# Fitting a minibinder to a trafficking protein particle complex subunit

How does a small helical protein grip a surface that is partly greasy and partly charged? Our target, a trafficking protein particle complex subunit from Eutreptiella gymnastica, poses that problem. Its site sets aromatic and aliphatic side chains, which favor burial, beside carboxylates, which are costly to take out of water.

The target sequence: MPCTNFMIVGKNDTPIYEVEISDRKNPTKPQTMKQFIMHAAMDPLDEMMWTSQALYLKSVDKFNEFVVSAYVTPGYIKFLIMQDMRQEENVKNFFNDVYELYLKTLLNPFYELNTPITSPTFDLRVRALLRRHF

The starting binder, 86 residues long: NRATRHRILYLLIEIEVLLYELERSSGAERRSIAARASRSIREAQGLLRKQRNGKLARSRRNRVRYFLRRAAEFADELRRLLAAGQ

Here is the predicted structure of the unmutated complex.
Amino acid sequence: MPCTNFMIVGKNDTPIYEVEISDRKNPTKPQTMKQFIMHAAMDPLDEMMWTSQALYLKSVDKFNEFVVSAYVTPGYIKFLIMQDMRQEENVKNFFNDVYELYLKTLLNPFYELNTPITSPTFDLRVRALLRRHF
Amino acid sequence: NRATRHRILYLLIEIEVLLYELERSSGAERRSIAARASRSIREAQGLLRKQRNGKLARSRRNRVRYFLRRAAEFADELRRLLAAGQ
Repeated sequence: MPCTNFMIVGKNDTPIYEVEISDRKNPTKPQTMKQFIMHAAMDPLDEMMWTSQALYLKSVDKFNEFVVSAYVTPGYIKFLIMQDMRQEENVKNFFNDVYELYLKTLLNPFYELNTPITSPTFDLRVRALLRRHF
Repeated sequence: NRATRHRILYLLIEIEVLLYELERSSGAERRSIAARASRSIREAQGLLRKQRNGKLARSRRNRVRYFLRRAAEFADELRRLLAAGQ
């Protein structure tokens, strides 16, 4: 599976959701390194989001073998995915599907905006989308 | 600047590897690994503090604070590992 980490980040870099995708055949990189790369990628993401009219920003950063792709919702929520091989078509479709899941979360009157999404159902559905697209 | 951002990343990743190796080391090798980890932590903190003290957009200040917190956690771990090896 080429995707290794996916994050949703809110206002003021508030973490909303994160999933690590472990390759059991090749569990080579610690989660902390992935988090460092993903957080560093938000600087170029911020630069691109102010100059782009598209929601899907494509690749915003590259470090060693990893590529970080991003999507910014109209509400300025950021989706970031890290891969060891770029797959632009699959990534765009994945982000669009996750955005639909995120919108359903916003419709829950008990969900407070800009807080972690802890729903097991949301987590299962994101993981299913990762398997479907990658 | 991209080069400085990437240097900080390399240092943080290197520190994590060095602390892993330190825990599994002894004798002169242990002292050498500890010295390298200490130098890398100080360099990462120096670069990050320089960025924090400059003019930054608010979002970049939050990221510098994130990385400073992680570097401080590494410094605490180094102290813990050195105390355990006495």

The binder meets the site with its first and third helices. We compare each mutant with the baseline, the leading design at that moment. Every structure and binding effect here is predicted by computation, not measured.

## 1. Y66W

We begin on the binder's third helix, where Tyr66 rests against the target's His39. The edit is predicted to be neutral, and the baseline stays. Tryptophan keeps that contact and also reaches the target's Gln35 and Phe36, so there seems to be room for a larger ring, though no reward.

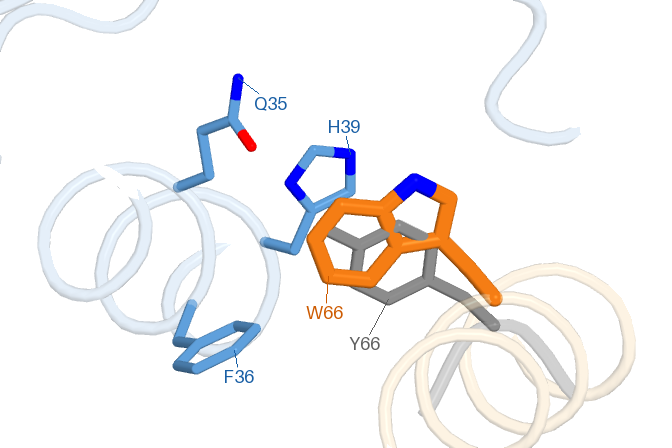
Y66W with the target's Gln35, Phe36 and His39, showing the old side chain in gray, the new one in orange and target residues in blue. Dashes in these pictures mark polar contacts in a single prediction; a bond that most other predictions lack is treated as absent in the text.

## 2. R70E

The binder's Arg70, a turn further along, lies against the target's Phe36. Computed binding goes down sharply with glutamate, and no reliable placement of the binder emerges. Arginine offers an aromatic ring a long, flat-tipped cation, and a shorter anion is probably a poor substitute.

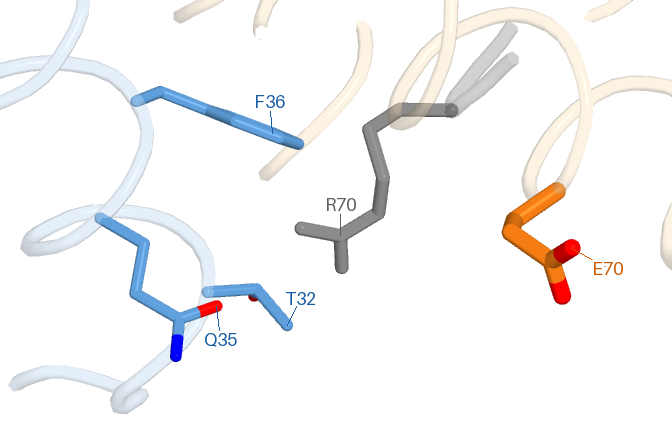
R70E overlaid on the earlier design's pose, with the target's Thr32, Gln35 and Phe36.

## 3. N62A+F67Y

On the binder, Asn62 grazes the target's Asn12 and Asp13, while Phe67 sits against its Phe36, His39 and Ala40. This mutant is a much poorer predicted binder, with an uncertain docking position. Burying a new hydroxyl at 67 could be costly, but we cannot separate the two edits.

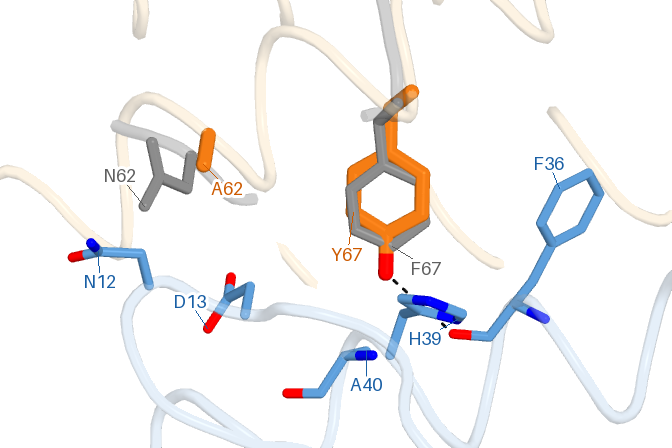
N62A+F67Y with the target's Asn12, Asp13, Phe36, His39 and Ala40.

## 4. R63Q

The binder's Arg63 forms salt bridges with the target's Asp13, Asp43 and Asp46, touches Met42, and lies near the like-charged Lys78. Glutamine scores below the baseline and leaves the binding geometry in doubt. A neutral amide can donate hydrogen bonds, but presumably cannot replace a positive charge among these carboxylates.

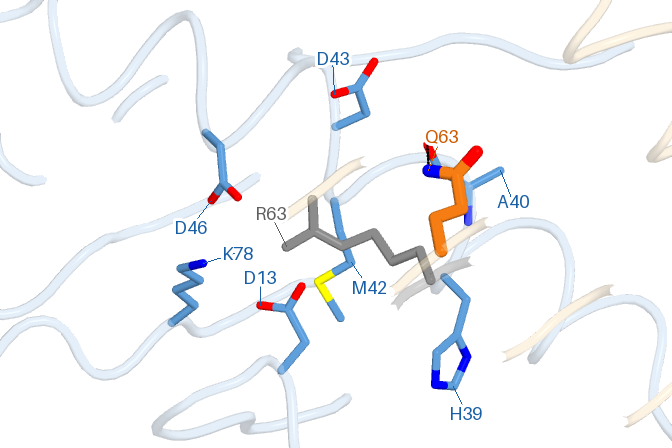
R63Q with target residues including Asp13, Asp43, Asp46 and Lys78.

## 5. Y10L+R60K

Tyr10, on the binder's first helix, only brushes the target's Phe63. Arg60, on the third, leans on the target's Asp43 and forms a salt bridge with it. Computed binding is essentially unchanged, so we keep the baseline. Leu10 settles against Phe63, and Lys60 still touches Asp43 but without the bridge. Both edits may be harmless, or a gain may offset a loss.

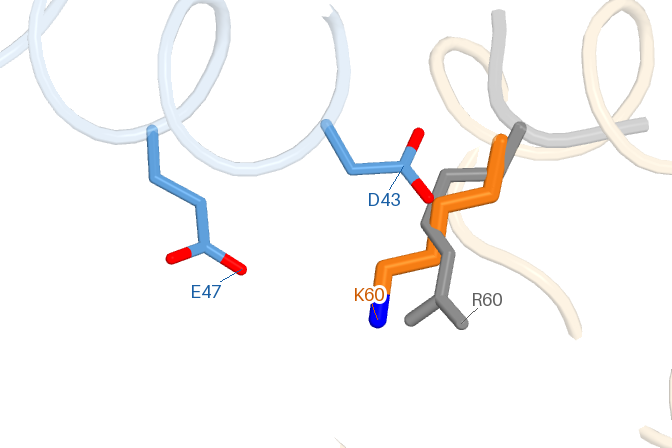
The R60K edit with the target's Asp43 and Glu47.

## 6. R63I

We return to the binder's Arg63, with its aspartate partners and its contact with the target's Met42. Isoleucine is predicted to be deleterious, and the complex has no dependable model. As with glutamine, the likely cost is the lost charge, which a hydrophobic side chain does not repay.

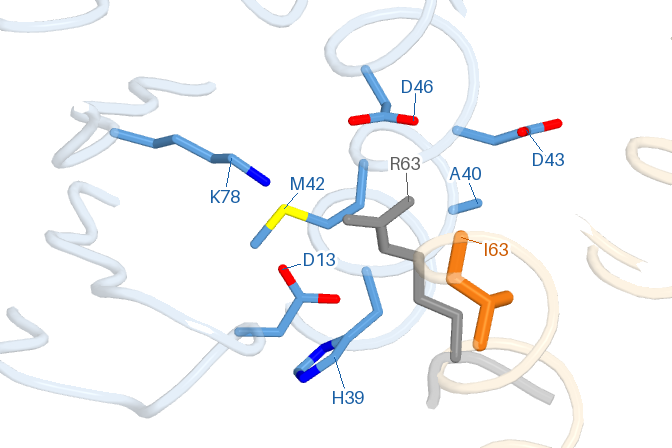
R63I with target residues including Asp13, Met42, Asp43 and Asp46.

## 7. L9M+R70I

The binder's Leu9 nestles among the target's Phe36, Ile37, Ala40 and Phe63, and its Arg70 also meets Phe36. The pair scores far below the baseline, with no trustworthy docking. Both new side chains are nonpolar, so greasiness alone seems insufficient around Phe36, though either edit could be responsible.

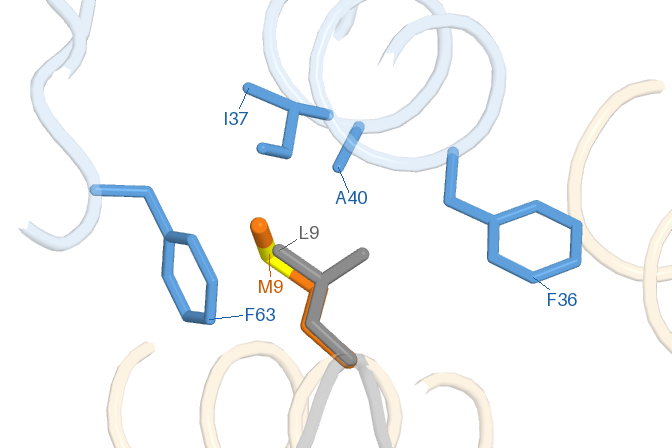
The L9M edit overlaid on the earlier design's pose, with the target's Phe36, Ile37, Ala40 and Phe63.

## 8. Y66L

Here leucine replaces the binder's Tyr66, the neighbor of the target's His39. The mutant is a poorer predicted binder, and its placement is unresolved. Since tryptophan is tolerated, leucine may lack the broad ring or the polar group that both larger residues offer.

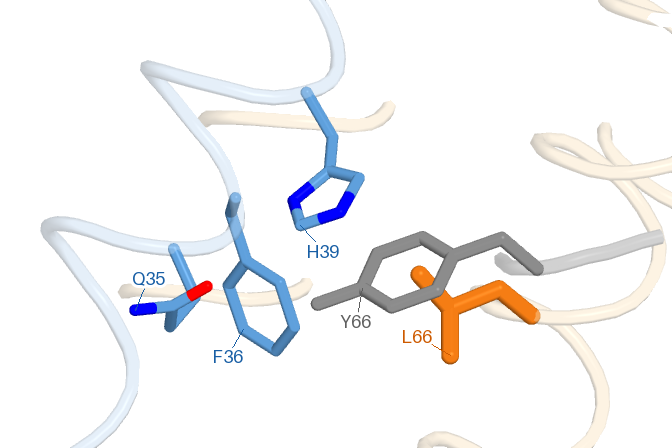
Y66L with the target's Gln35, Phe36 and His39.

## 9. R5M+Y66T

The binder's Arg5 lies across the target's Ala40 and Pro44 and pairs with its Asp61, while Tyr66 meets His39. Together the edits are computed to be strongly unfavorable, and no clear binding mode remains. Methionine cannot form the salt bridge and threonine has no ring, so either loss could matter.

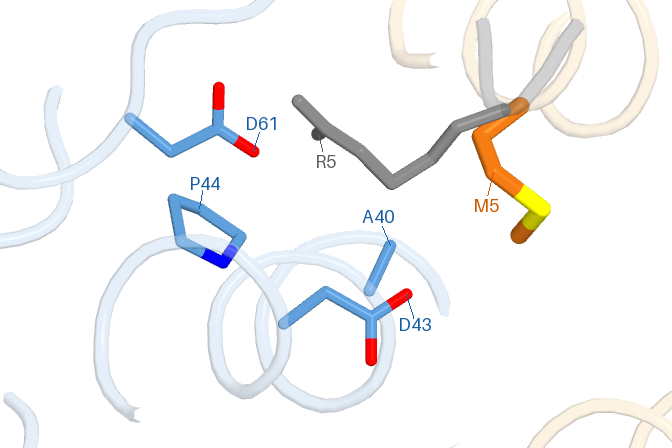
The R5M edit with the target's Ala40, Asp43, Pro44 and Asp61.

## 10. R60F

Now we change the binder's Arg60 alone, the residue bridging to the target's Asp43. With phenylalanine, computed binding goes down steeply and the docking becomes unreliable. A bulky, uncharged ring is probably a poor neighbor for carboxylates, whereas the lysine tried earlier preserves the charge.

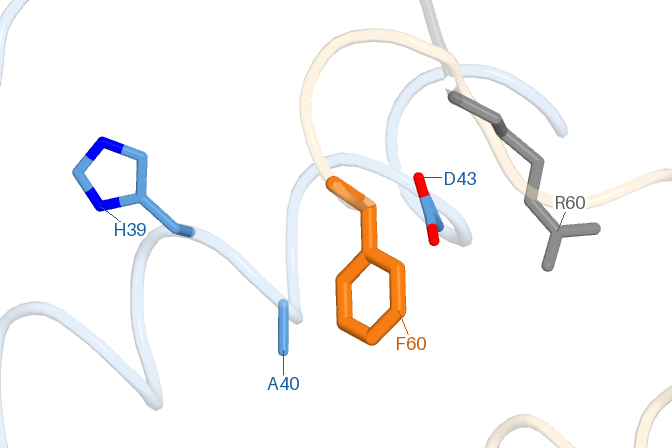
R60F overlaid on the earlier design's pose, with the target's His39, Ala40 and Asp43.

## 11. R60M

Methionine is next in place of the binder's Arg60, beside the target's Asp43. It scores far below the baseline, again without a credible placement. Methionine is long and flexible like arginine and lysine, which suggests that positive charge matters more here than shape.

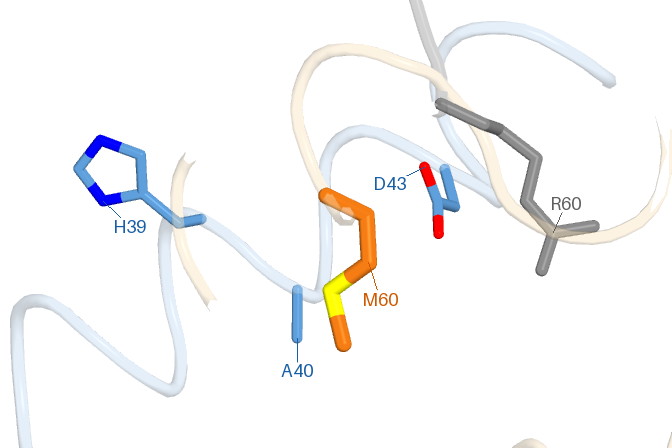
R60M overlaid on the earlier design's pose, with the target's His39, Ala40 and Asp43.

## 12. R58Q+S59G

On the binder's third helix, Arg58 skims the target's Asn12, and Ser59 hydrogen-bonds to its Asp46. This mutant is a better predicted binder and becomes the baseline.

Gln58 still only skims Asn12, and Gly59 gives up the hydrogen bond for faint contact with the target's Asp13, Asp43 and Asp46. Meanwhile, the binder's Arg60 leaves Asp43 to pair with the target's Glu47. Perhaps the helix settles differently against the acidic patch, but the contacts do not clearly explain the gain, and neither edit is tested alone.

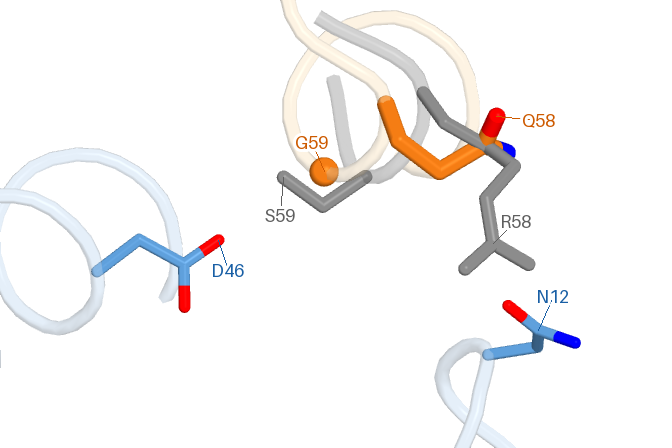
R58Q+S59G with the target's Asn12 and Asp46.

## 13. Y66F

This edit removes just the hydroxyl from the binder's Tyr66, next to the target's His39. It is predicted to be strongly deleterious, and the binder's position becomes uncertain. Tyrosine and tryptophan both have a ring bearing a hydrogen-bond donor, which phenylalanine, leucine and threonine do not. That combination may matter, although no hydrogen bond from position 66 is modelled to support the idea.

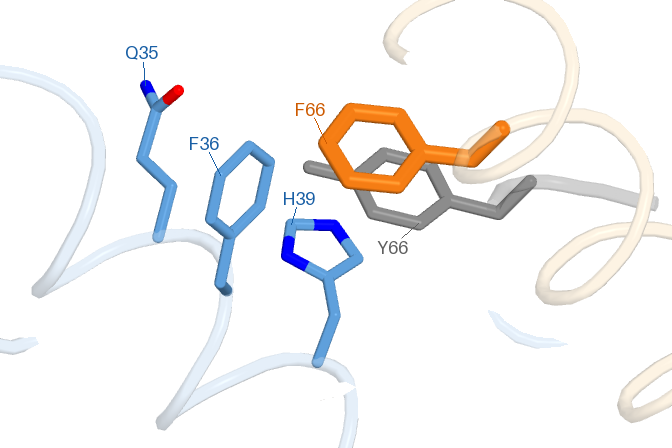
Y66F with the target's Gln35, Phe36 and His39.

## 14. Y20K

Tyr20, on the binder's first helix, has no consistent contact with the target. Computed binding goes up with lysine, and we carry the edit forward. Lys20 just reaches the target's Pro30, and the binder's Arg60 regains its salt bridge to Asp43. Lysine may suit this exposed position better than a ring, but so light a contact explains little.

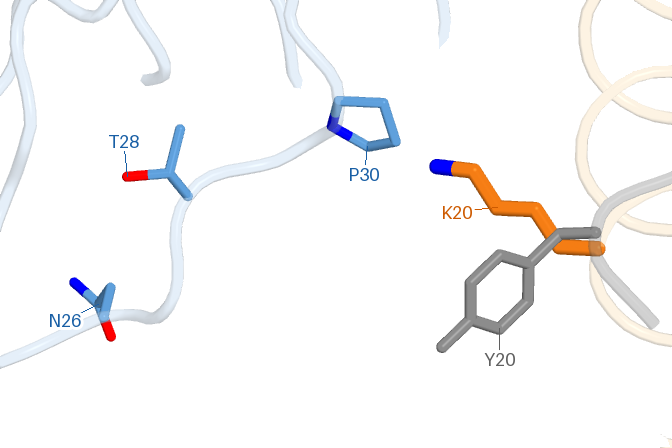
Y20K with the target's Asn26, Thr28 and Pro30.

## 15. L9Y+I13L

The binder's Leu9 occupies the hollow between the target's Phe36 and Phe63, and its Ile13 touches the target's Met33 and Phe63. The mutant is a much poorer predicted binder, lacking a well-defined pose. Tyrosine may crowd the hollow, or leucine's different branching may fit badly at 13; this pair cannot tell us which.

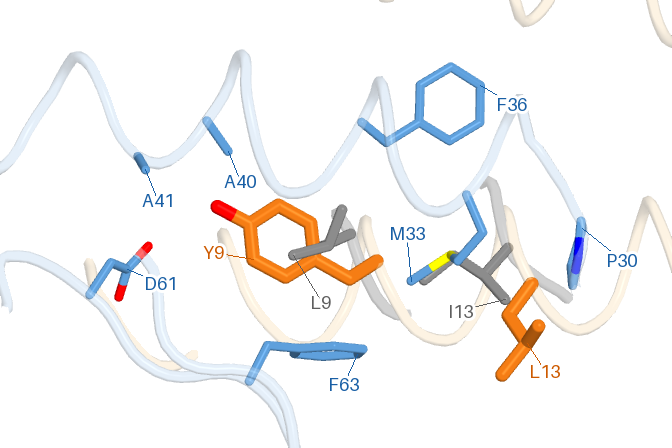
L9Y+I13L with target residues including Met33, Phe36, Ala40 and Phe63.

## 16. L9Q

Here the binder's Leu9 changes alone, amid the target's Phe36, Ala40 and Phe63. Glutamine is computed to be highly unfavorable, and no convincing complex results. It is roughly leucine's size, so the likely problem is a polar amide in nonpolar surroundings.

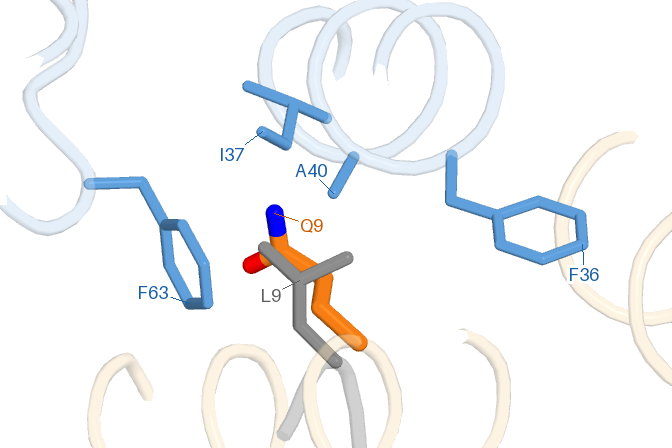
L9Q with the target's Phe36, Ile37, Ala40 and Phe63.

## 17. H6F

His6, on the binder's first helix, rests on the target's Phe63. Phenylalanine scores below the baseline. The new ring still meets Phe63, but the binder's Arg5 loses its contact with the target's Ala40. The larger ring may nudge this end of the helix out of place.

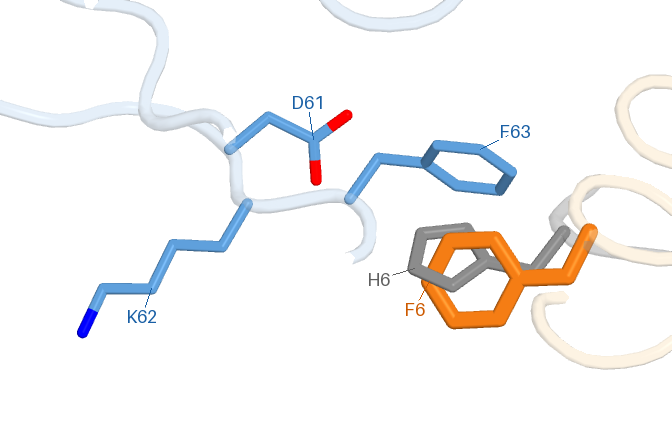
H6F with the target's Asp61, Lys62 and Phe63.

## 18. E16L

The binder's Glu16 touches the target's Thr32 and hydrogen-bonds to it. Leucine is predicted to be beneficial, and this mutant becomes the baseline. The hydrogen bond is gone, but Leu16 lies against both Thr32 and the target's Pro30. Covering a proline ring and a threonine methyl group is probably worth more than a bond that water can readily replace.

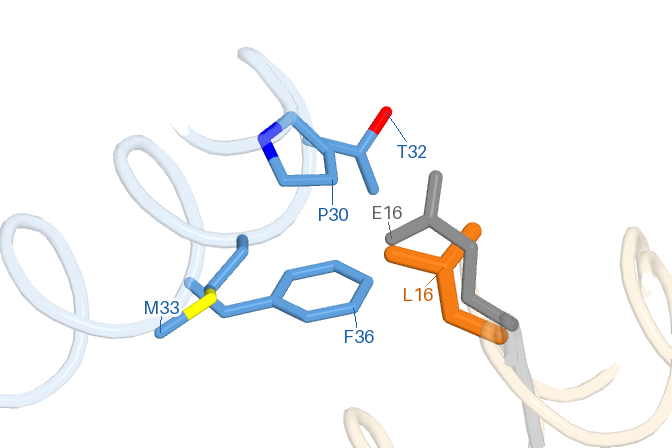
E16L with the target's Pro30, Thr32, Met33 and Phe36.

## 19. R2Y+L9F

Near the binder's amino terminus, Arg2 brushes the target's Lys62, while Leu9 contacts its Phe36, Ala40 and Phe63. Computed binding goes down by a wide margin, and the docking is unsettled. Phenylalanine may be too bulky at 9, consistent with the tyrosine mutant, but R2Y could also contribute.

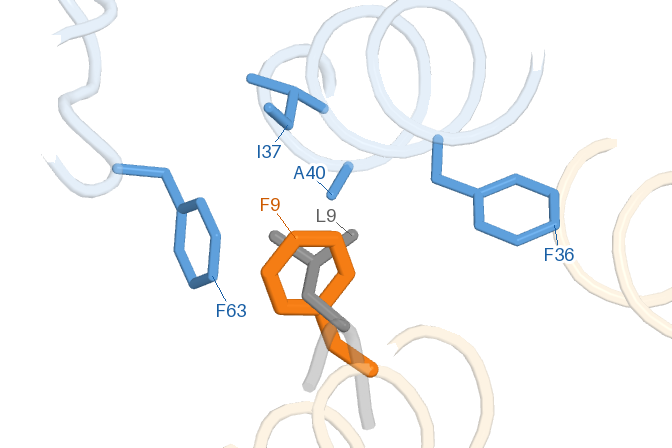
The L9F edit with the target's Phe36, Ile37, Ala40 and Phe63.

## What this target wants

The best design carries E16L+Y20K+R58Q+S59G. It is a far better predicted binder than the starting design, and its interface is modelled with confidence.

Its sequence: NRATRHRILYLLIEILVLLKELERSSGAERRSIAARASRSIREAQGLLRKQRNGKLAQGRRNRVRYFLRRAAEFADELRRLLAAGQ

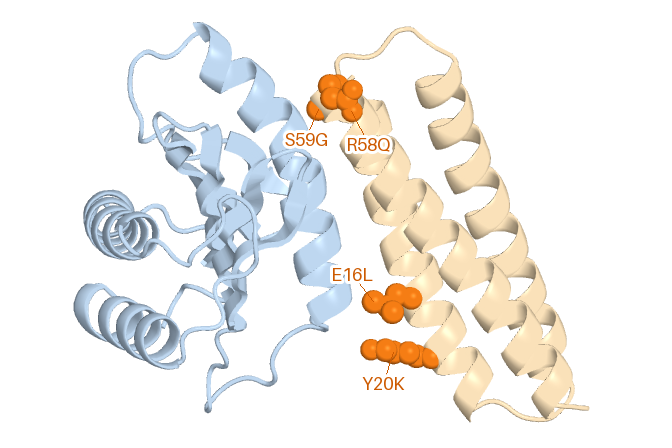
The final complex, with the target in pale blue, the binder in pale orange and the side chains that differ from the start as orange spheres.

First, the predictions favor a closely fitted nonpolar face. The binder's Leu9, Leu12, Phe67 and Phe74 gather around the target's Phe36, joined by Tyr66 and Arg70. The binder's His6, Leu9, Tyr10 and Ile13 meet the target's Phe63, and leucine at 16 extends the face over Pro30 and Thr32. Leucine remains the choice at 9, where every mutant scores far lower, although only glutamine is tested alone. Positions 12 and 74 are never varied, so their case rests on modelled contacts.

Second, they favor positive charge opposite the target's carboxylates. The binder's Arg63 engages Asp13, Asp43 and Asp46, its Arg60 pairs with Glu47 in the final model, and its Arg5 pairs with Asp61. The evidence is clearest at 60 and 63, where every uncharged replacement lowers computed binding.

Third, they favor tyrosine or tryptophan at binder position 66, against the target's His39. At the margins they prefer lysine to tyrosine at 20, and Gln58 with Gly59 as a pair.

The predictions count against uncharged side chains at 60 or 63, glutamate at 70, glutamine at 9, phenylalanine at 6, and phenylalanine or leucine at 66. For predicted binding, cover the greasy surface with side chains that fit, and keep cations facing the acids.